The surface this binder covers is made of two loops and the helices beside them, with exposed hydrophobic side chains bordered by polar and charged ones. It belongs to a low molecular weight phosphatase family protein from Oscillospiraceae, and the binder is a 112-residue nanobody.

Target: MKILFACTGNTCRSPMAELVFRARCRDESITCASCGFSAFPGDTITPEAAAALAEIGIDSGDFRSSTLTMRAVEDADEIYVMTEQHREILEAVLDSGSMKKVHLLGGGVSDPYGQGIEAYRACLSQISAAVNGILQELGADGR

Starting nanobody: EVQLVESGGGLVQAGGSLRLSCVASGIYFDYFSFAWYRQPPGNERDWVATIVLGSTKYADSVKGRFTVSRDNAKNTLYLQMNSLEPEDTATYYCWDYFNRIWGQGTLVTVSS

Backbone model:
């Protein structure tokens, strides 16, 4: 099973979702990745996102950004995007059947970029809650 | 259906300027990332520049001389090339990261 998290730049929200998911997933048959609708290949995670993750014991490691591709969308079993605009973009390029696997992460996650560490902490808390809910639904939270 | 078409190439003297265009058709253009690459005669394609929402990156060899921009209303990507050198002679291609497609290219020849 392949889970894909997508945000705009793949340096803030979707890296935090991927890394939290990877740190908490207890089912080795489930994989995840993240990407950006408008991302440079190979950028590092933002310092604020890395700091927020470290506060909850998650190392950002050697994370590098990726661009969203149609192949990554097709290969994913479930796709979590951050905003309604992200969903609308996918609706423009996918058929209605394929849209069944596209979800808003936690009902939507606002962009913390440029708003300081407190915004990143709040964003990470929201992401963490949503990821925990996904892992519970998949039976992959170790309970 | 889905295609990228470059234009604006031609012959220019060293030190001159050109503006290349890349028109996307059948492609959702807004919000996605695009790039320019170039292929010098007899060589591999080299990355030139990438544009994302609100930001750009350039290869060191063109930094300060080339500017990439986009016009979402026209589904068009631009490459402004200033202070051209003979080493800039190449076929220039635009690249769609999402669909992973190339345009057909436009030839730029810079004479000494």
């Amino acid at each position: 099973m392949k889970i894909l998290f997508a945000c705009t730049g793949n340096t803030c929200r979707s890296p935090m979702a991927e890394l939290v998911f990877r740190a908490r997933c207890r089912d080795e048959s489930i994989t995840c990745a993240s990407c950006g609708f408008s991302a440079f290949p190979g950028d590092t995670i933002t310092p604020e996102a890395a700091a927020a993750l470290a506060e909850i014991g998650i190392d950002s490691g050697d994370f590098r950004s990726s661009t969203l591709t149609m192949r990554a969308v097709e290969d994913a079993d479930e796709i979590y995007v951050m905003t309604e605009q992200h969903r609308e973009i996918l609706e423009a390029v996918l058929d209605s059947g394929s849209m069944k696997k596209v979800h808003l992460l936690g009902g939507g996650v606002s962009d913390p970029y440029g708003q300081g560490i407190e915004a990143y902490r709040a964003c990470l808390s929201q992401i963490s809650a949503a990821v925990n809910g996904i892992l519970q639904e998949l039976g992959a939270d170790g309970r | 259906e889905v295609q990228l078409v470059e234009s604006g190439g031609g012959l220019v003297q060293a030190g001159g300027s050109l503006r290349l265009s890349c028109v996307a058709s059948g492609i959702y253009f807004d919000y996605f990332s695009f790039a320019w690459y170039r292929q010098p005669p007899g060589n591999e394609r080299d990355w030139v520049a990438t544009i994302v929402l609100g930001s750009t990156k350039y290869a060191d060899s063109v930094k300060g001389r080339f500017t990439v921009s986009r016009d979402n209303a026209k589904n068009t990507l631009y490459l402004q090339m200033n202070s051209l050198e003979p080493e800039d002679t190449a076929t220039y291609y635009c690249w769609d990261y999402f669909n992973r497609i190339w345009g057909q290219g436009t030839l730029v020849t810079v004479s000494s």

All structures and binding outcomes here are computational estimates, and none has been measured. Numbering runs sequentially along each chain, without an antibody scheme. Each round changes the current lead, initially the starting nanobody.

Problem: Do Y31L, S55K and T56Y make a better, worse or equivalent binder? Y31 hydrogen-bonds to target T8 and S38 and nestles against F37, Q85, H86 and I89. S55 rests on target F40, which T56 only grazes.

Solution: A far worse binder is predicted, with no reliable placement on the target. Leucine lacks the ring and hydroxyl that Y31 uses, a plausible cost, though the other changes may contribute.

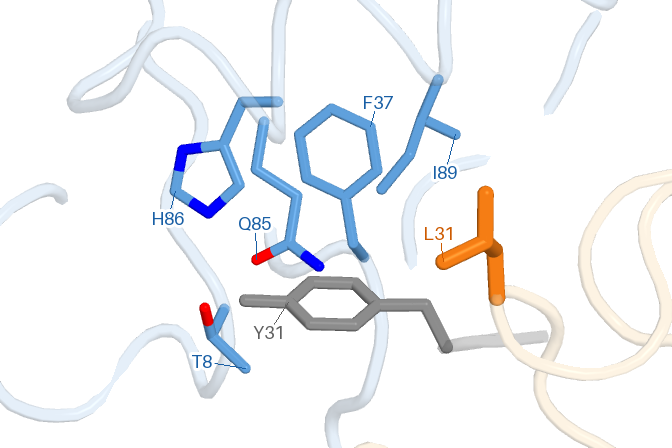
Y31L overlaid on the lead's pose near target T8, F37, Q85, H86 and I89, with the old side chain gray, the new orange and the target's residues blue. In every panel, a dashed line is a polar contact in that particular model; the text goes by what most predictions agree on, which may be fewer bonds.

Problem: How would Y28I and Y97R change the interaction? Y28 lies on target helix residues I89, A92 and V93, and Y97 on target P41 and T67.

Solution: They are expected to weaken it greatly, and no convincing complex emerges. Giving up two aromatic faces at once may remove too much packing.

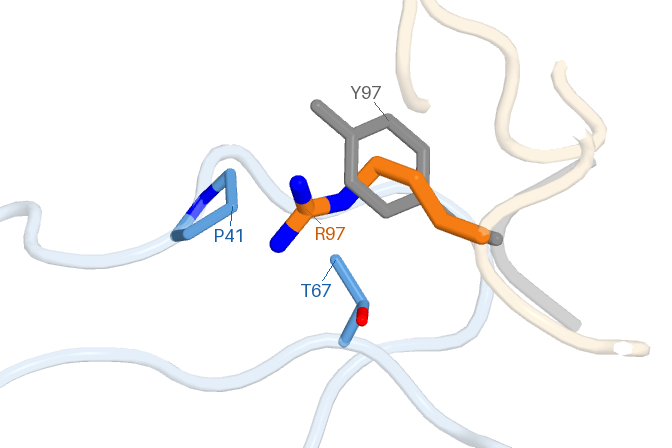
Y97R overlaid on the lead's pose beside target P41 and T67.

Problem: Do V52P and F98L improve, impair or maintain binding? V52 touches target S38, A39 and F40. F98 sits against target L68, T69, M70 and V93, sharing a backbone hydrogen bond with M70.

Solution: They likely impair it, according to the model. L98 keeps those contacts, but P52 reaches only target S38, and binder S55 loses target F40. A looser hold on that loop may be responsible, as may leucine's smaller surface.

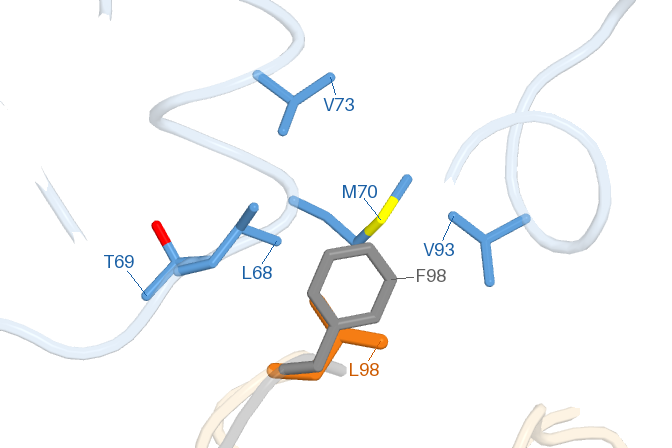
F98L among target L68, T69, M70, V73 and V93.

Problem: Which is predicted to bind more strongly, the current lead or a variant with Y31S, S33N and F98W? Y31 packs around target F37 and I89, S33 hydrogen-bonds to the backbone of target A39, and F98 lies against target M70.

Solution: The lead is computed to be far stronger, and the variant finds no clear fit. Serine strips away a large contact surface, while the other two changes may crowd their sites.

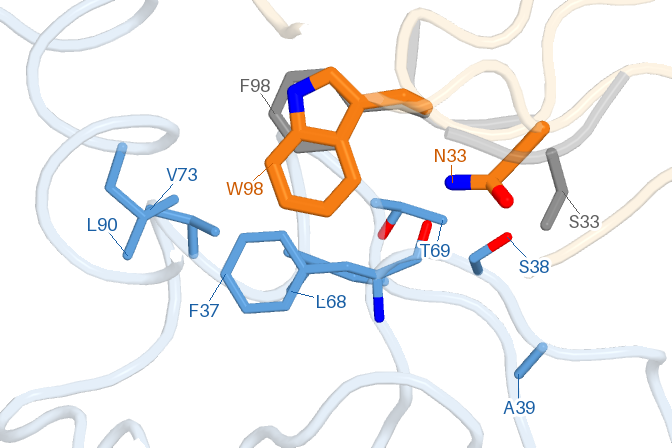
F98W and S33N overlaid on the lead's pose near target F37, S38, A39, L68 and T69.

Problem: In which direction do Y28W, F32G and V52I move binding? Y28 and F32 both touch target I89, F32 also meets target F37, and V52 covers target S38 to F40.

Solution: Predicted binding moves sharply downward, leaving the arrangement uncertain. Glycine removes a ring and probably loosens CDR1, the first binding loop, but its effect isn't isolated.

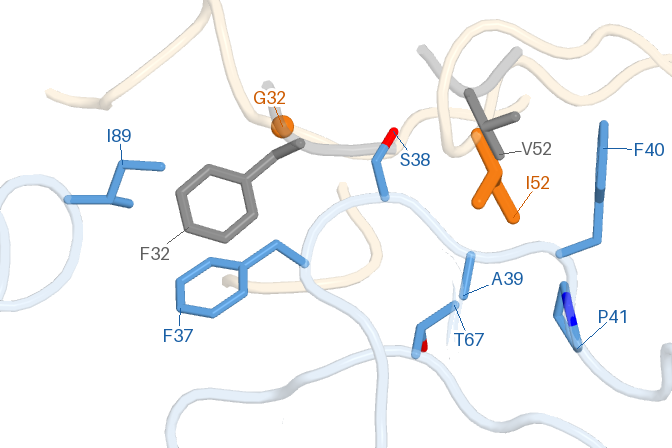
V52I and F32G overlaid on the lead's pose near target F37, S38, A39, F40 and I89.

Problem: Do Y28E and F32L raise, lower or preserve binding? Between them, the existing rings cover target F37, I89, A92 and V93.

Solution: They lower it severely in the prediction, which gives no dependable structure. A charged glutamate is probably a poor partner for such a greasy patch, and leucine offers less to cover it with.

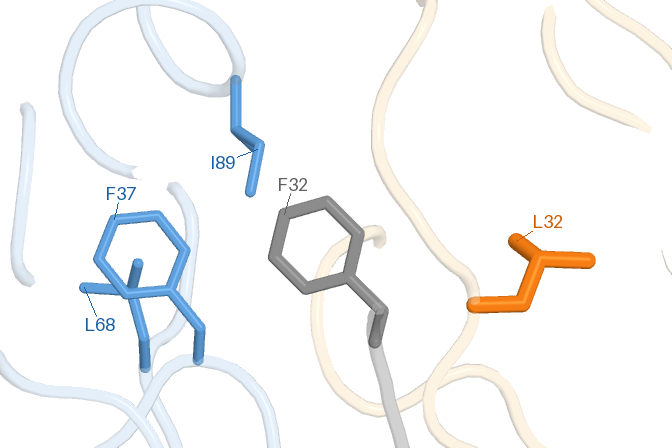
F32L overlaid on the lead's pose beside target F37, L68 and I89.

Problem: Is a binder with S33Q, T50K and Y97F better, worse or equivalent? S33 bonds to target A39, T50 touches target F40, and Y97 meets target P41 and T67.

Solution: It is computed to be far worse and cannot be placed with confidence. Long glutamine and lysine side chains may not fit where short ones sit close to the target.

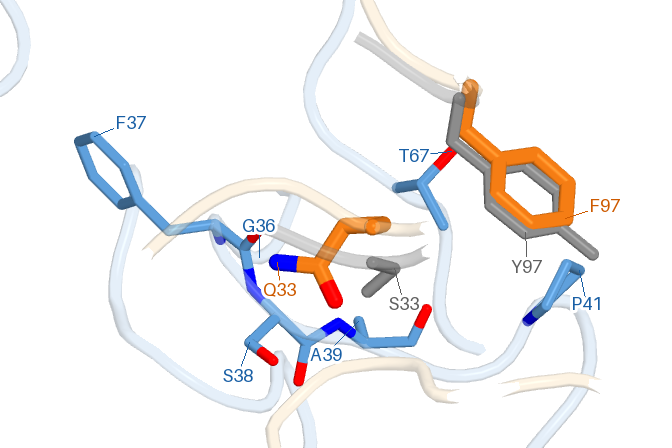
Y97F and S33Q overlaid on the lead's pose near target F37, S38, A39, P41 and T67.

Problem: What would S33N, S55W and K57V do to the interaction? S33 bonds to target A39, S55 and K57 flank target F40, and K57 forms a salt bridge with target D43.

Solution: They would weaken it considerably, the model suggests, with no settled binding mode. Valine cannot keep the salt bridge, and the two larger residues may disturb the fit along this loop.

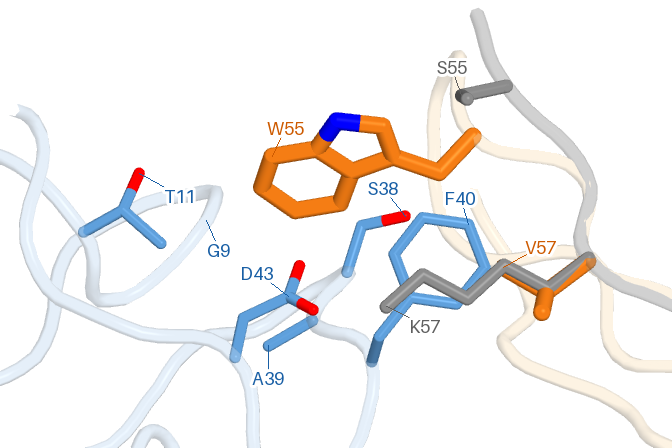
S55W and K57V overlaid on the lead's pose near target S38, A39, F40 and D43.

Problem: Is binding improved, impaired or maintained by T56Y, Y97L and F98Q? T56 brushes target F40, while Y97 and F98 together cover target P41, T67 to M70, and V93.

Solution: It is predicted to be badly impaired, and the variant's position is unresolved. Putting polar glutamine into the largely hydrophobic site of F98 is one plausible cause.

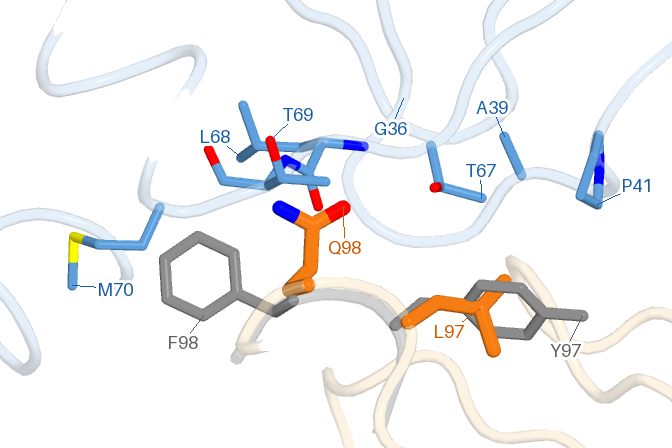
F98Q and Y97L overlaid on the lead's pose near target P41, T67, L68, T69 and M70.

Problem: How does a variant with Y28F and F98L rank against the current lead? Y28 contacts target I89, A92 and V93, and F98 contacts target L68 to M70 and V93.

Solution: The lead is predicted to bind far more strongly. The variant sits differently, with F28 skimming target S38 and L98 moving to target I89. Even conservative changes, when paired, may weaken the anchors that set the orientation.

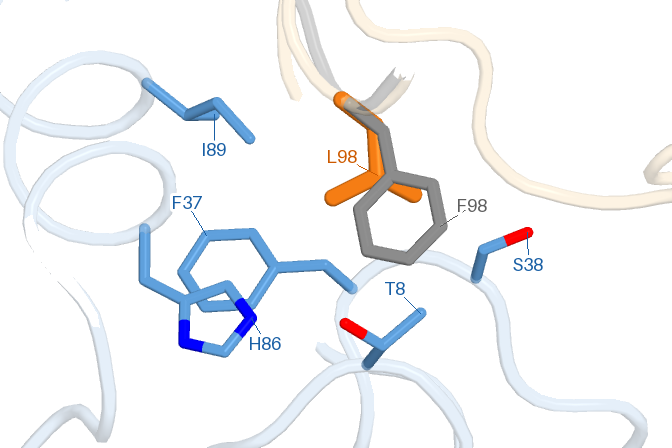
F98L, with the old binder overlaid on the variant's pose, near target T8, F37, S38, H86 and I89.

Problem: Which way does binding go with L53G and F98L? The L53 backbone hydrogen-bonds to target S38, and the F98 ring rests beside target M70.

Solution: Steeply downward, by the computed estimate, with no trustworthy pose. Glycine could in principle keep a backbone bond, so the contacts offer no clear explanation, though F98L again appears in a losing variant.

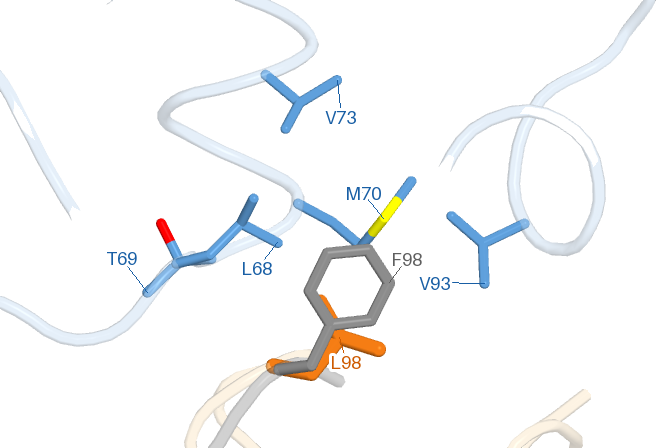
F98L beside target L68, T69, M70, V73 and V93.

Problem: Is binding raised, lowered or preserved by V52L, Y97H and R100Y? V52 covers target S38 to F40, Y97 touches target P41 and T67, and R100 leans on target T69.

Solution: Predicted binding is lowered. L52 loses target S38, H97 loses target P41, and Y100 makes no lasting contact. Binder W47 gains target F40 as S55 leaves it, and the hydrogen bonds from Y31 to target S38 and from S33 to target A39 disappear. The larger leucine may nudge this loop away.

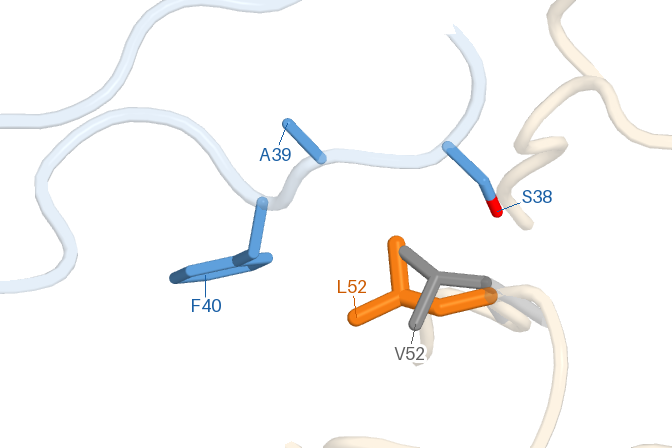
V52L against target S38, A39 and F40.

Problem: Do S33T and N99Y give a better, worse or equivalent binder? S33 hydrogen-bonds to the target's A39 backbone, while N99 has no consistent partner.

Solution: A better binder is predicted, and both changes enter the current lead. T33 keeps the hydrogen bond and adds packing against target T67, while Y99 lightly brushes target M70 and V93. Threonine plausibly helps by adding a methyl group while retaining the hydroxyl, but either change could supply the gain.

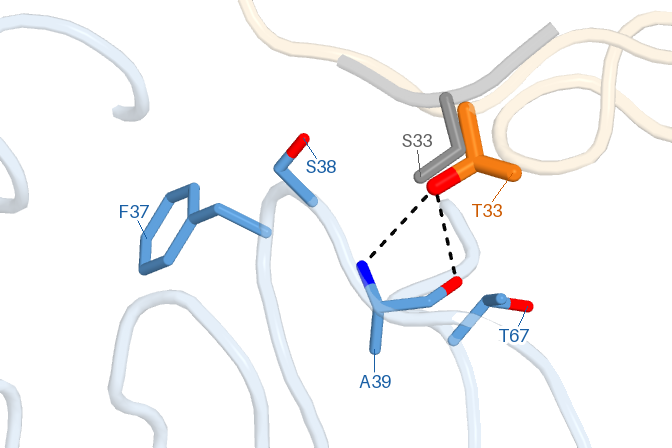
S33T near target F37, S38, A39 and T67.

Problem: How would V52A and Y97D affect the new lead's interaction? V52 spans target S38 to F40, and Y97 lies across target P41 and T67.

Solution: They are expected to leave it about the same, so neither is kept. A52 still touches target S38 and F40, and D97 retains target T67, although binder T33 loses it. The ring at 97 appears dispensable here, unless alanine offsets its loss.

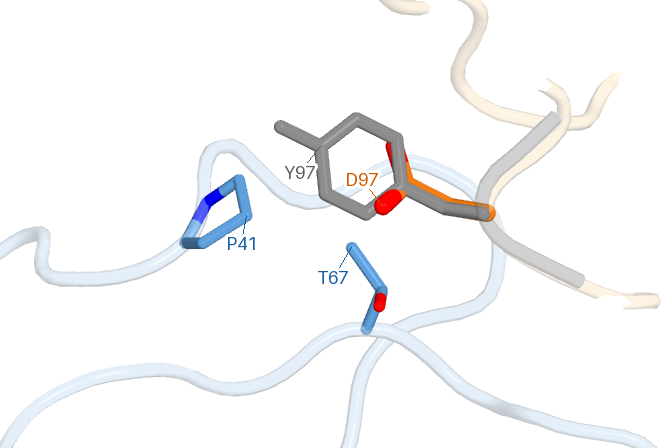
Y97D beside target P41 and T67.

Problem: Will V52A, L53G and R100E improve, impair or maintain binding? V52 covers target S38 to F40, the L53 backbone bonds to target S38, and R100 touches target T69.

Solution: Modelled binding improves, and all three join the current lead. E100 keeps target T69 and forms a salt bridge with target R71. A52 holds target S38 and F40, while G53 gives up its hydrogen bond. Replacing a positive charge near R71 with a negative one may help, as may a slimmer CDR2, the second binding loop.

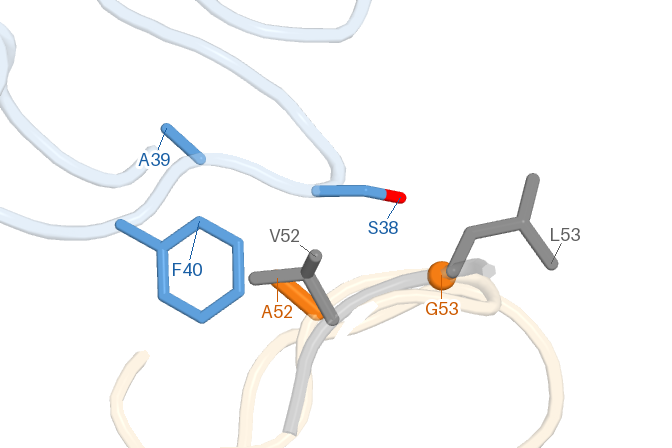
V52A and L53G alongside target S38, A39 and F40.

Problem: Which is expected to be stronger, the current lead or its K57R, E100Q variant? K57 touches target F40 and pairs with target D43, while E100 touches target T69 and pairs with target R71.

Solution: Neither, as they look equivalent in the prediction, and the lead stays. R57 preserves lysine's contacts. Q100 keeps target T69 but loses the salt bridge, suggesting that the previous round owes more to removing arginine or trimming CDR2, unless R57 compensates here.

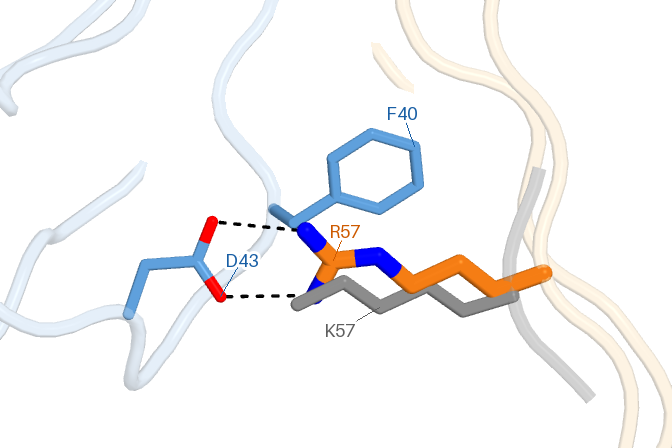
K57R beside target F40 and D43.

Problem: In which direction do A52P and F98L shift binding? A52 meets target S38 and F40, and F98 meets target L68 to M70 and V93.

Solution: Downward, the model predicts. P52 keeps alanine's contacts and binder G53 gains a backbone bond to target S38, but binder S55 loses target F40. L98 retains its backbone bond yet falls short of target V93. Proline may reshape CDR2, while leucine may underfill its site.

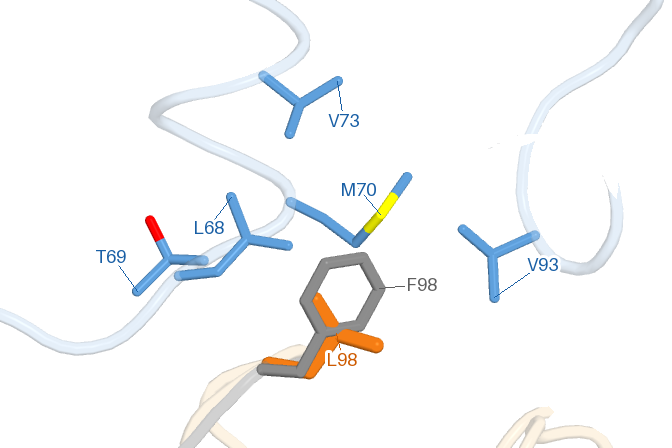
F98L with target L68, T69, M70, V73 and V93.

Problem: Would T33M, A52L and Y97F raise, lower or preserve binding? T33 bonds to target A39 and touches target T67, A52 meets target S38 and F40, and Y97 covers target P41 and T67.

Solution: They are predicted to lower it substantially. M33 packs against target F40 and T67 without the hydrogen bond, L52 adds target A39, and F97 only skims target T67, L68 and T69. Lost hydroxyls and extra bulk probably outweigh the new packing.

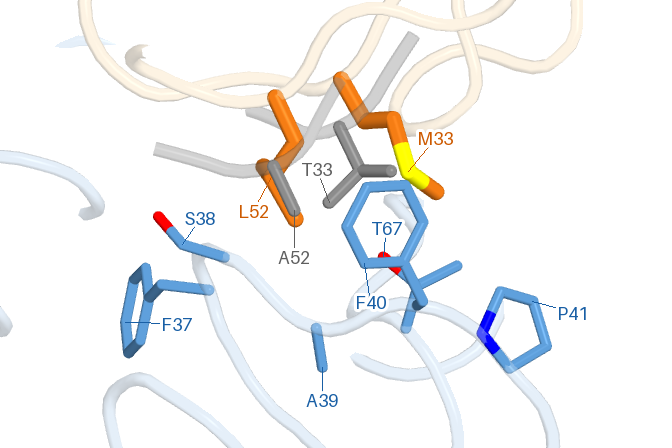
T33M and A52L near target F37, S38, A39, F40, P41 and T67.

The best design overall carries S33T, V52A, L53G, N99Y and R100E. It is predicted to bind far better than the starting nanobody, with a confidently modelled interface.

Final nanobody: EVQLVESGGGLVQAGGSLRLSCVASGIYFDYFTFAWYRQPPGNERDWVATIAGGSTKYADSVKGRFTVSRDNAKNTLYLQMNSLEPEDTATYYCWDYFYEIWGQGTLVTVSS

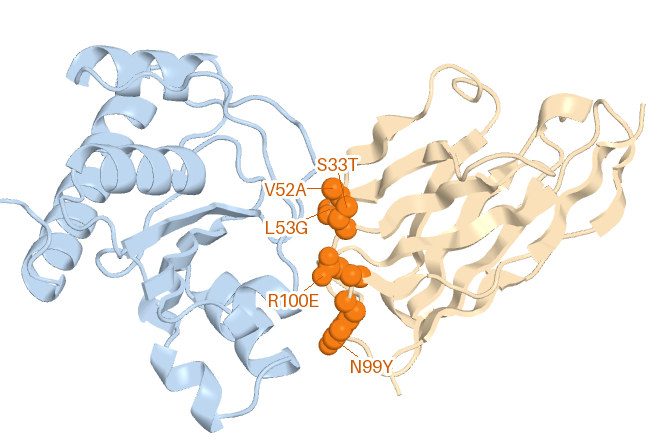
The final complex, with the target pale blue, the binder pale orange and the side chains that differ from the start as orange spheres.

So what does this target want? Changes always come in groups here, so preferences at single positions are inferences. The predictions favor aromatic binder residues Y28, Y31 and F32 over the target helix around I89, and F98 against target L68 to M70 and V93. Every variant that replaces one of these fares worse. Binder Y99 adds packing on target M70, while position 97 can give up its ring in at least one setting.

Along the target's S38 to F40 loop, the predictions favor compact binder residues: a small hydroxyl side chain such as threonine at 33 for the target's A39 backbone, alanine at 52 with glycine at 53, and T50 and S55 beside target F40. At the edges, they favor lysine or arginine at 57 facing target D43, and glutamate or glutamine at 100 near target R71. They argue against stripping the aromatic anchors, putting bulky side chains at 33, 50 or 55, and using proline or anything larger than valine at 52.